Q: The target is a DUF1311 domain-containing protein from Acinetobacter.

Target sequence: MRQKVIYSATLLVSSLLMSNTHAASFSCKAAKLKAEQKICYTLVLNDADVRLATTYQIVLHALPMGGRDAEKDQQFKWLKQRNACGSNTQCIQRAYQQRQQQLDLLLQERVLSHGPF

Starting minibinder sequence: MSVPELIRFFLAVLNSGPSKPEGKRMIEVLSDPSISDQEKLKEMAEFSEKHPEYLQELMRDFLKSNQ

Here is the predicted structure of the unmutated complex.
């Protein structure tokens, strides 16, 4: 009774075509806000969320304590702005683009100027 | 910063500090060419959330060694 290989291969092919049910920064299972629901089911927004969440975590752990608190406050304010977009895809996408630019600048100035990157 | 550059940066950070099983797994994932960049980013975000103190230590060591 060995059925694991067939299911694994089939799921892999199917998930490449339909991978829209996850977000990096919050649980799609519990998402009740319109913006969160939109992000979960829109591939370009989900990809933006993954990139932003990853960049935010890197910046957060590279900053000294006072800078970390300031960035947490900025992230909280930004989340409220993003959530105020409701289901408007372009509003959400612009919010991610603008915040990503801010975080990329911090990463460049505080981290990458000290390294080989 | 491009996504491939972000992945290379995370690899450099992982290699800058103490070796732990979760760090070794992460290096294996990020070094695997069969894994997509988007999946690598998800793994990086998950690692950062699960191991905040280890990541802080790795980042501190990285910044120290690249002064």
């Amino acid at each position: 009774m060995r059925q694991k290989v067939i299911y694994s291969a089939t799921l892999l092919v199917s998930s490449l075509l339909m991978s829209n049910t996850h977000a990096a920064s919050f649980s799609c299972k519990a998402a009740k806000l319109k913006a969160e629901q939109k992000i979960c089911y829109t591939l370009v927004l989900n990809d933006a969320d993954v990139r932003l969440a990853t960049t935010y975590q890197i910046v957060l752990h590279a900053l000294p304590m006072g800078g970390r608190d300031a960035e947490k406050d900025q992230q909280f304010k930004w989340l409220k702005q993003r959530n105020a977009c409701g289901s408007n895809t372009q509003c959400i996408q612009r919010a991610y683009q603008q915040r990503q630019q801010q975080l990329d600048l911090l990463l460049q100035e505080r981290v990458l100027s000290h390294g080989p990157f | 910063m491009s996504v491939p550059e972000l992945i290379r940066f995370f690899l450099a950070v992982l290699n800058s500090g103490p070796s732990k099983p979760e760090g070794k797994r992460m290096i294996e994932v990020l070094s695997d060419p069969s894994i997509s960049d988007q999946e690598k980013l998800k793994e990086m975000a998950e690692f950062s959330e699960k191991h905040p103190e280890y990541l802080q230590e790795l980042m501190r060591d990285f910044l120290k060694s690249n002064q």

A: Every structure and binding effect here is inferred by computation, not observed.

Q: What is the expected effect of the binder replacements F10->V and Q38->F?

A: They are expected to diminish binding. F10, in the binder's first helix, rests on the target's I58, and Q38, in its third, lies against the target's D47. Valine has less reach, and phenylalanine is a poor partner for an acid. Either could matter, but the mutant has no reliable placement to inspect.

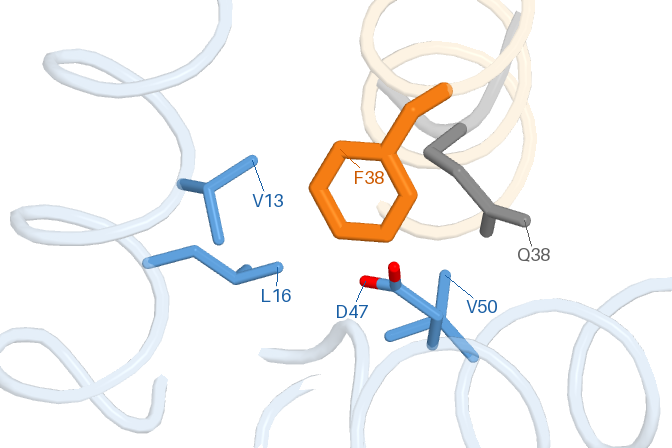
Q38->F near the target's D47 and V50, with the old side chain gray, the new one orange and target residues blue. Here and below, any dashes link polar atoms that lie close in one sampled model; the text goes by what most predictions agree on, which may be fewer bonds.

Q: Are F9->Y and L63->V likely to make the binder stickier?

A: No, likely far less sticky. Binder F9 sits among the target's I58, V111, L112 and F117, and binder L63, in the fourth helix, touches that same V111. The mutant's position is uncertain, but a hydroxyl may be unwelcome in so oily a patch, and valine may fall short of it.

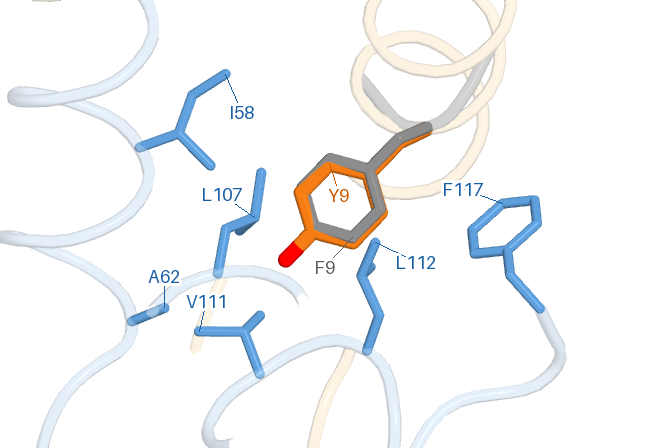
F9->Y with the target's I58, V111, L112 and F117.

Q: Are E49->D and L63->Y harmful or helpful?

A: Harmful, the predictions suggest. Binder E49 only grazes the target's A24, so suspicion falls more on tyrosine, which may fit the target's V111 less well than leucine does. Without a dependable model of the complex, that is a guess.

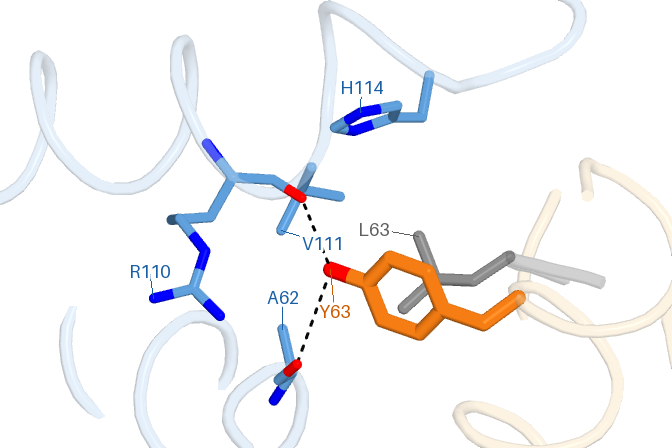
L63->Y near the target's A62, V111 and H114.

Q: Is the mutant with Q38->E and P52->H a stronger or weaker binder than the current lead, still the starting design?

A: Much weaker, by prediction, with no clear docking position. Glutamate would bring a negative charge to the target's D47, which could repel it. Binder P52 hardly reaches the target's H61, though losing proline may alter the fourth helix.

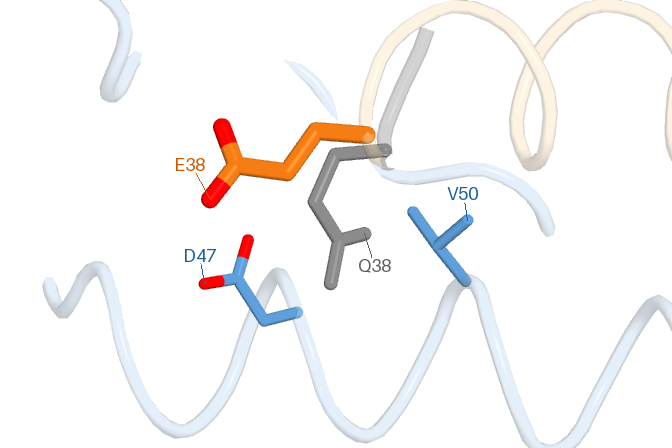
Q38->E, laid onto the earlier design's pose, beside the target's D47 and V50.

Q: How would you describe the impact of V3->W and L41->V on binding?

A: Strongly negative, most likely. Binder V3 leans on the target's R51. Binder L41 lies across the target's V50 and R51 and makes a backbone hydrogen bond with its T54. Tryptophan may crowd this area while valine underfills it, though the mutant cannot be placed with confidence.

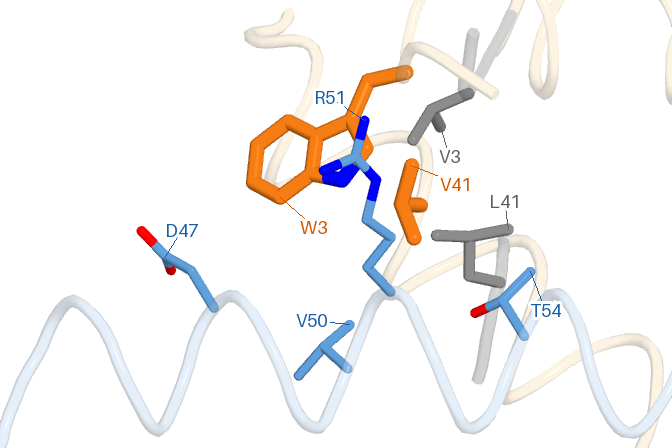
L41->V and V3->W around the target's V50, R51 and T54.

Q: What should F9->W and Q56->Y do to binding?

A: They are expected to reduce it. Tryptophan may be too large for the target's patch around V111 and L112, and tyrosine puts a bulky ring where binder Q56 meets the target's H61. No trustworthy arrangement emerges to tell these apart.

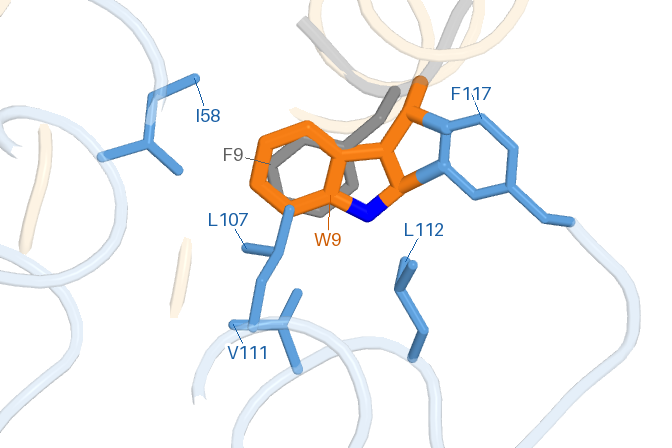
F9->W among the target's I58, L107, V111, L112 and F117.

Q: Would M1->R with Q38->E make the binder stickier?

A: No, likely much less sticky, and its placement is unresolved. Binder M1 touches the target's L107 and L112, with a backbone hydrogen bond to its R51. Arginine would put a positive charge near those leucines and another arginine, while glutamate again faces the target's D47.

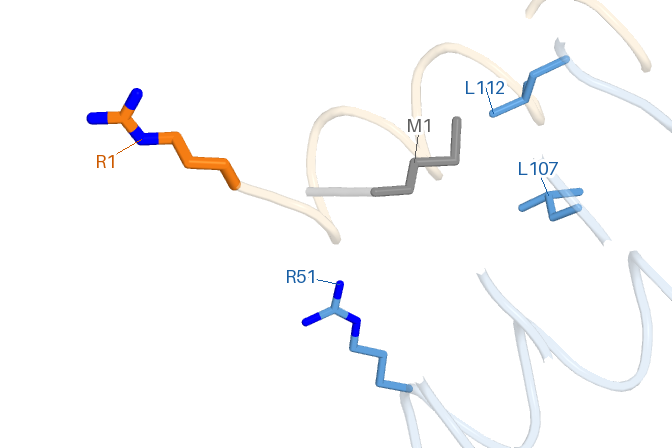
M1->R, laid onto the earlier design's pose, near the target's R51, L107 and L112.

Q: Do A45->V and L55->R help or harm?

A: They are predicted to do serious harm. Binder A45 sits against the target's T54, perhaps with no room for a branched side chain. Binder L55 covers the target's H61, where a charged group may be a poor substitute. The model settles on no convincing complex.

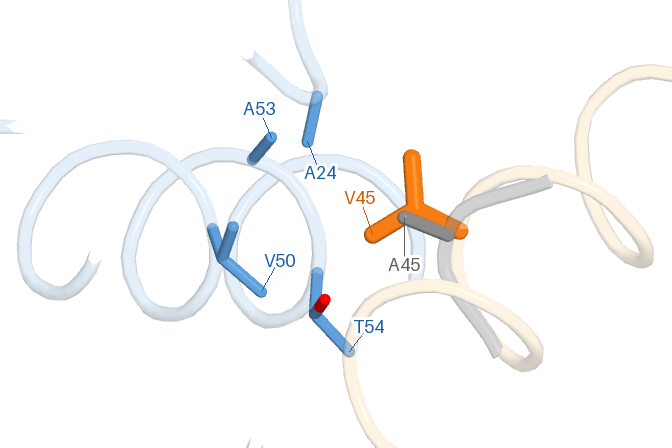
A45->V, laid onto the earlier design's pose, by the target's V50, A53 and T54.

Q: Is the M44->Y, P52->W mutant stronger or weaker than the current lead?

A: Far weaker in the computation, again without a secure position. Flexible binder M44 lies on the target's T54, and compact P52 skims its H61. Rigid rings at these sites might keep the helices from seating.

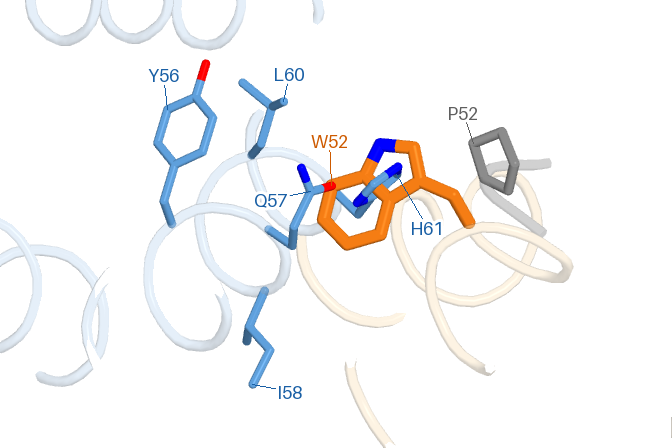
P52->W, laid onto the earlier design's pose, near the target's Q57, I58 and H61.

Q: What impact do F9->L and S48->A have?

A: Positive, most likely, and this mutant becomes the current lead. Binder L9 keeps the target's V111, L112 and F117 and trades its I58 for L107; binder L6 also leaves I58. A48 touches the target's Q57, as serine did. Leucine may fit the patch more easily, and alanine favors helices, but the credit cannot be divided.

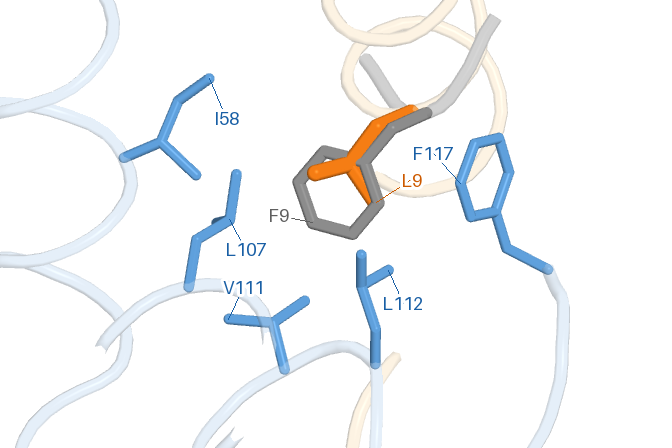
F9->L with the target's I58, L107, V111, L112 and F117.

Q: With those carried forward, what is expected from K42->Q and Q67->R?

A: Diminished binding is expected. Binder position 42 brushes the target's H22 and V50 either way, with glutamine also skimming A23. Position 67, at the binder's tail, stays in faint contact with the target's H114. These small shifts don't explain the loss.

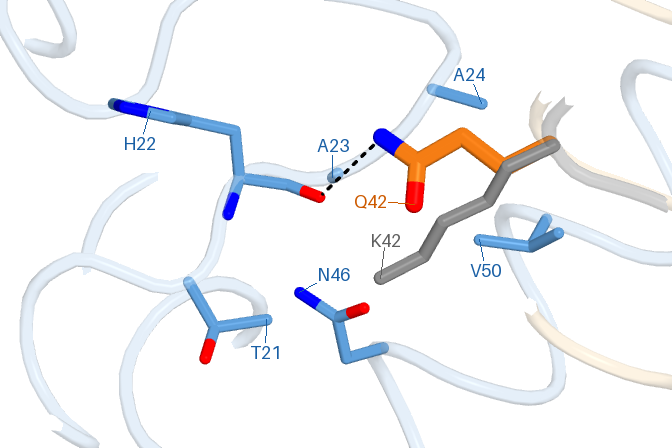
K42->Q near the target's H22, A23 and V50.

Q: Are F10->I and L41->Y likely to add stickiness?

A: No, they likely remove a great deal. Isoleucine gives up the ring that meets the target's I58, and tyrosine may not fit where leucine nestles against the target's V50, R51 and T54. The mutant's docking is too uncertain to confirm either idea.

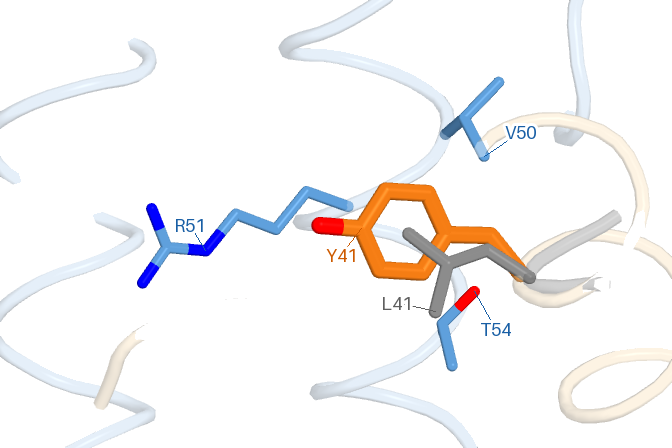
L41->Y against the target's V50, R51 and T54.

Q: Are E5->Q and F62->A helpful or harmful?

A: Very harmful, as modelled. In the current lead, binder F62 spans the target's V111 and F117, whereas alanine keeps only F117. Position 5 also loses its glancing touch on the target's F117. The lost hydrophobic coverage seems the likelier cause.

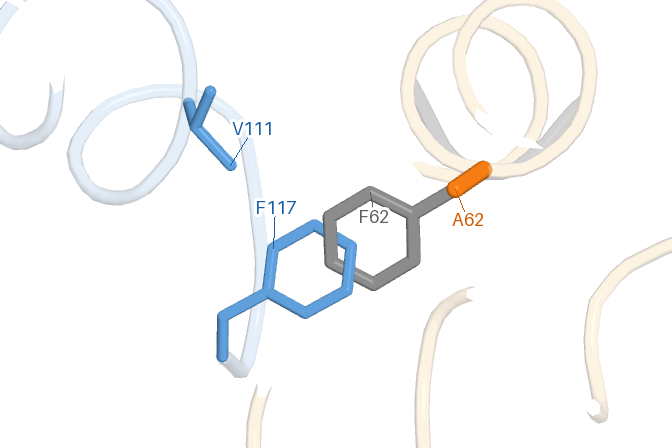
F62->A beside the target's V111 and F117.

Q: Does M1->A with L9->F give a stronger or weaker binder than the current lead?

A: Weaker, by prediction. Alanine keeps the backbone hydrogen bond to the target's R51, but loses one to its D104 and all of methionine's contact with its L107, L112 and F117. Binder F9 trades the target's L107 back for I58. Leaving L107 uncovered may be the cost.

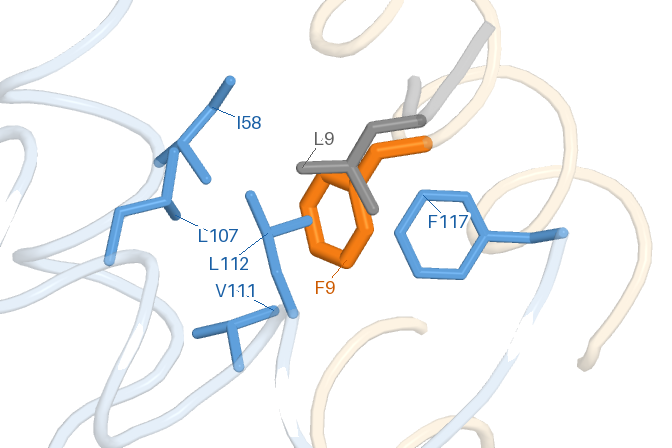
L9->F among the target's I58, L107, V111, L112 and F117.

Q: How would you describe the impact of Q38->N and L55->F?

A: Most likely positive, and both pass into the current lead. Binder F55 reaches the target's I58 as well as H61. N38 gives up glutamine's contact and hydrogen bond with the target's D47 and rests on its V50.

Elsewhere, binder A45 gains the target's A53, and binder Q56 hydrogen-bonds to the backbone of the target's H61. Binder L9 shifts from the target's L107 to I58, and M1 loses its bond to the target's D104. The ring's broader coverage plausibly helps, though neither replacement is tested alone.

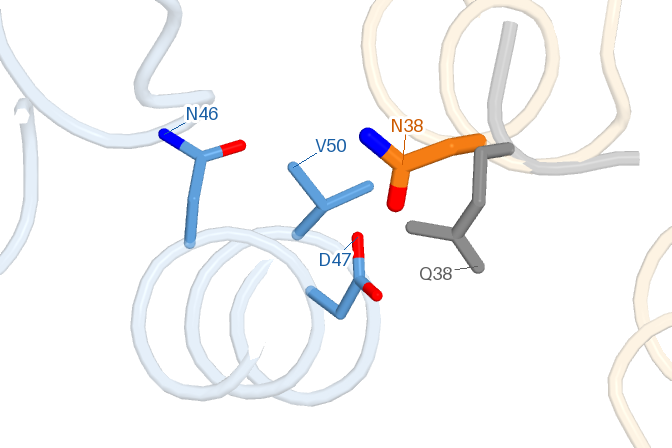
Q38->N near the target's N46, D47 and V50.

Q: What effect are L41->F and N66->D expected to have?

A: They are expected to diminish binding sharply, leaving no credible placement. Binder N66 scarcely meets the target's H114, whereas L41 sits closely against the target's V50, R51 and T54. A poor fit for the ring is the more plausible reason.

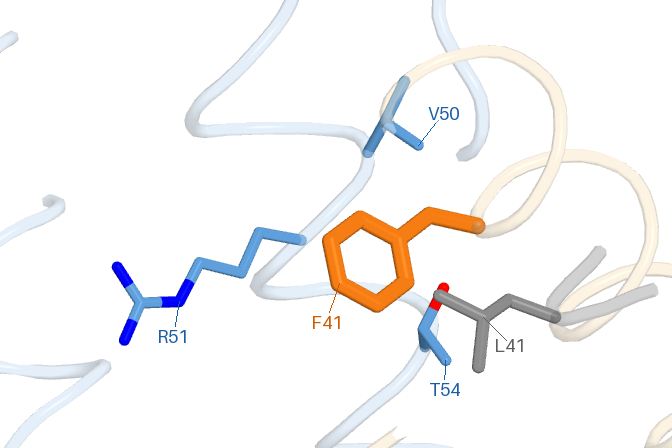
L41->F against the target's V50, R51 and T54.

Q: Might L41->E and Q56->L make it stickier?

A: No, likely far less sticky. Binder E41 keeps the target's V50 and R51 and the backbone bond to its T54, but no longer packs against T54, and no salt bridge appears. Binder L56 touches the target's H61 and R68 but cannot make glutamine's hydrogen bond. Either loss could outweigh the new contact.

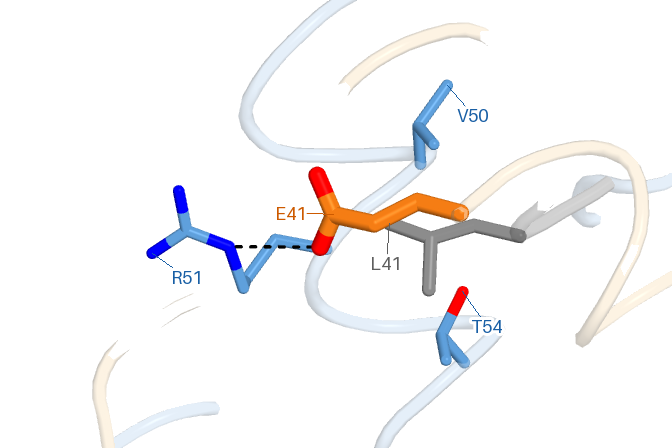
L41->E with the target's V50, R51 and T54.

Q: Are P52->T and F55->Y harmful or helpful?

A: Predicted to be very harmful. Binder Y55 keeps the target's H61 but loses its I58, and binder Q56 loses its hydrogen bond to that histidine's backbone. T52 grazes the target's H61 much as proline does. The hydroxyl may displace the ring, or the helix may need its proline.

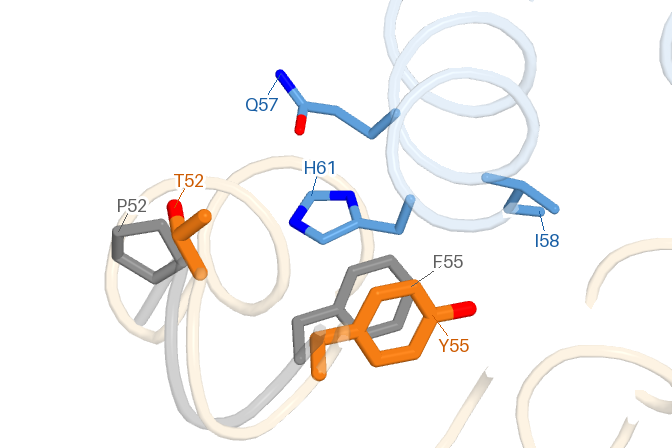
F55->Y and P52->T near the target's Q57, I58 and H61.

Q: Is the L9->F, F62->I mutant stronger or weaker than the current lead?

A: Much weaker, according to the prediction. Binder F9 adds the target's L112, while position 62 moves from the target's F117 to its V111 and H114. Binder M1 and A48 gain backbone hydrogen bonds to the target's D104 and H61 respectively, and binder M59 reaches the target's L63. But Q56 and M59 both leave the target's H61, suggesting that the fourth helix shifts off an important support.

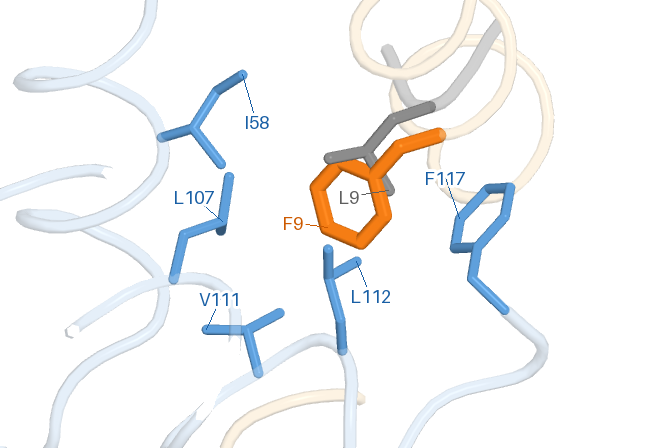
L9->F with the target's I58, V111, L112 and F117.

Q: Which design is best overall?

A: The one carrying F9->L, S48->A, Q38->N and L55->F. It is predicted to bind far better than the start, with a confidently modelled interface.

Final sequence: MSVPELIRLFLAVLNSGPSKPEGKRMIEVLSDPSISDNEKLKEMAEFAEKHPEYFQELMRDFLKSNQ

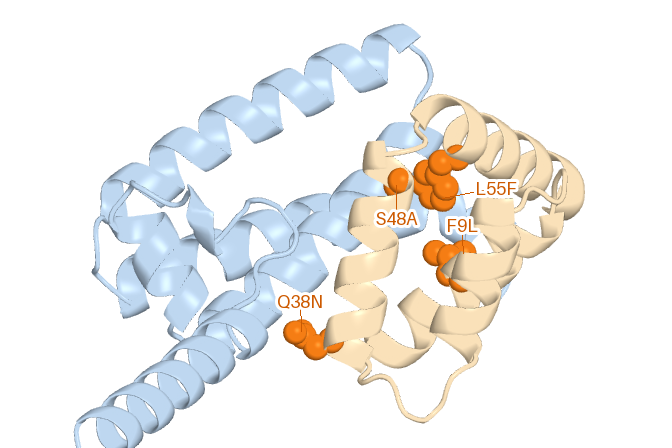
The whole final complex, target pale blue and binder pale orange, with side chains that differ from the start as orange spheres.

Q: What does this target want from a binder?

A: The predictions favor closely fitted, mostly nonpolar side chains, although paired replacements leave each preference tentative. The target's patch of L107, V111, L112 and F117 is best covered by binder M1, L9 and F62. Its I58 and H61 suit phenylalanine at binder positions 10 and 55, supported by the hydrogen bond from Q56 and packing from M59 and L63.

Along the target's stretch from V50 to Q57, the predictions favor leucine at binder position 41, methionine at 44, alanine at 45 and 48, and a short, neutral asparagine at 38. They argue against an acid facing the target's D47, tyrosine or tryptophan at binder position 9, arginine or tyrosine at 55, and smaller side chains at 1, 10 and 62. Every mutant that replaces binder L41 or P52 is predicted to bind far worse, so both are best kept.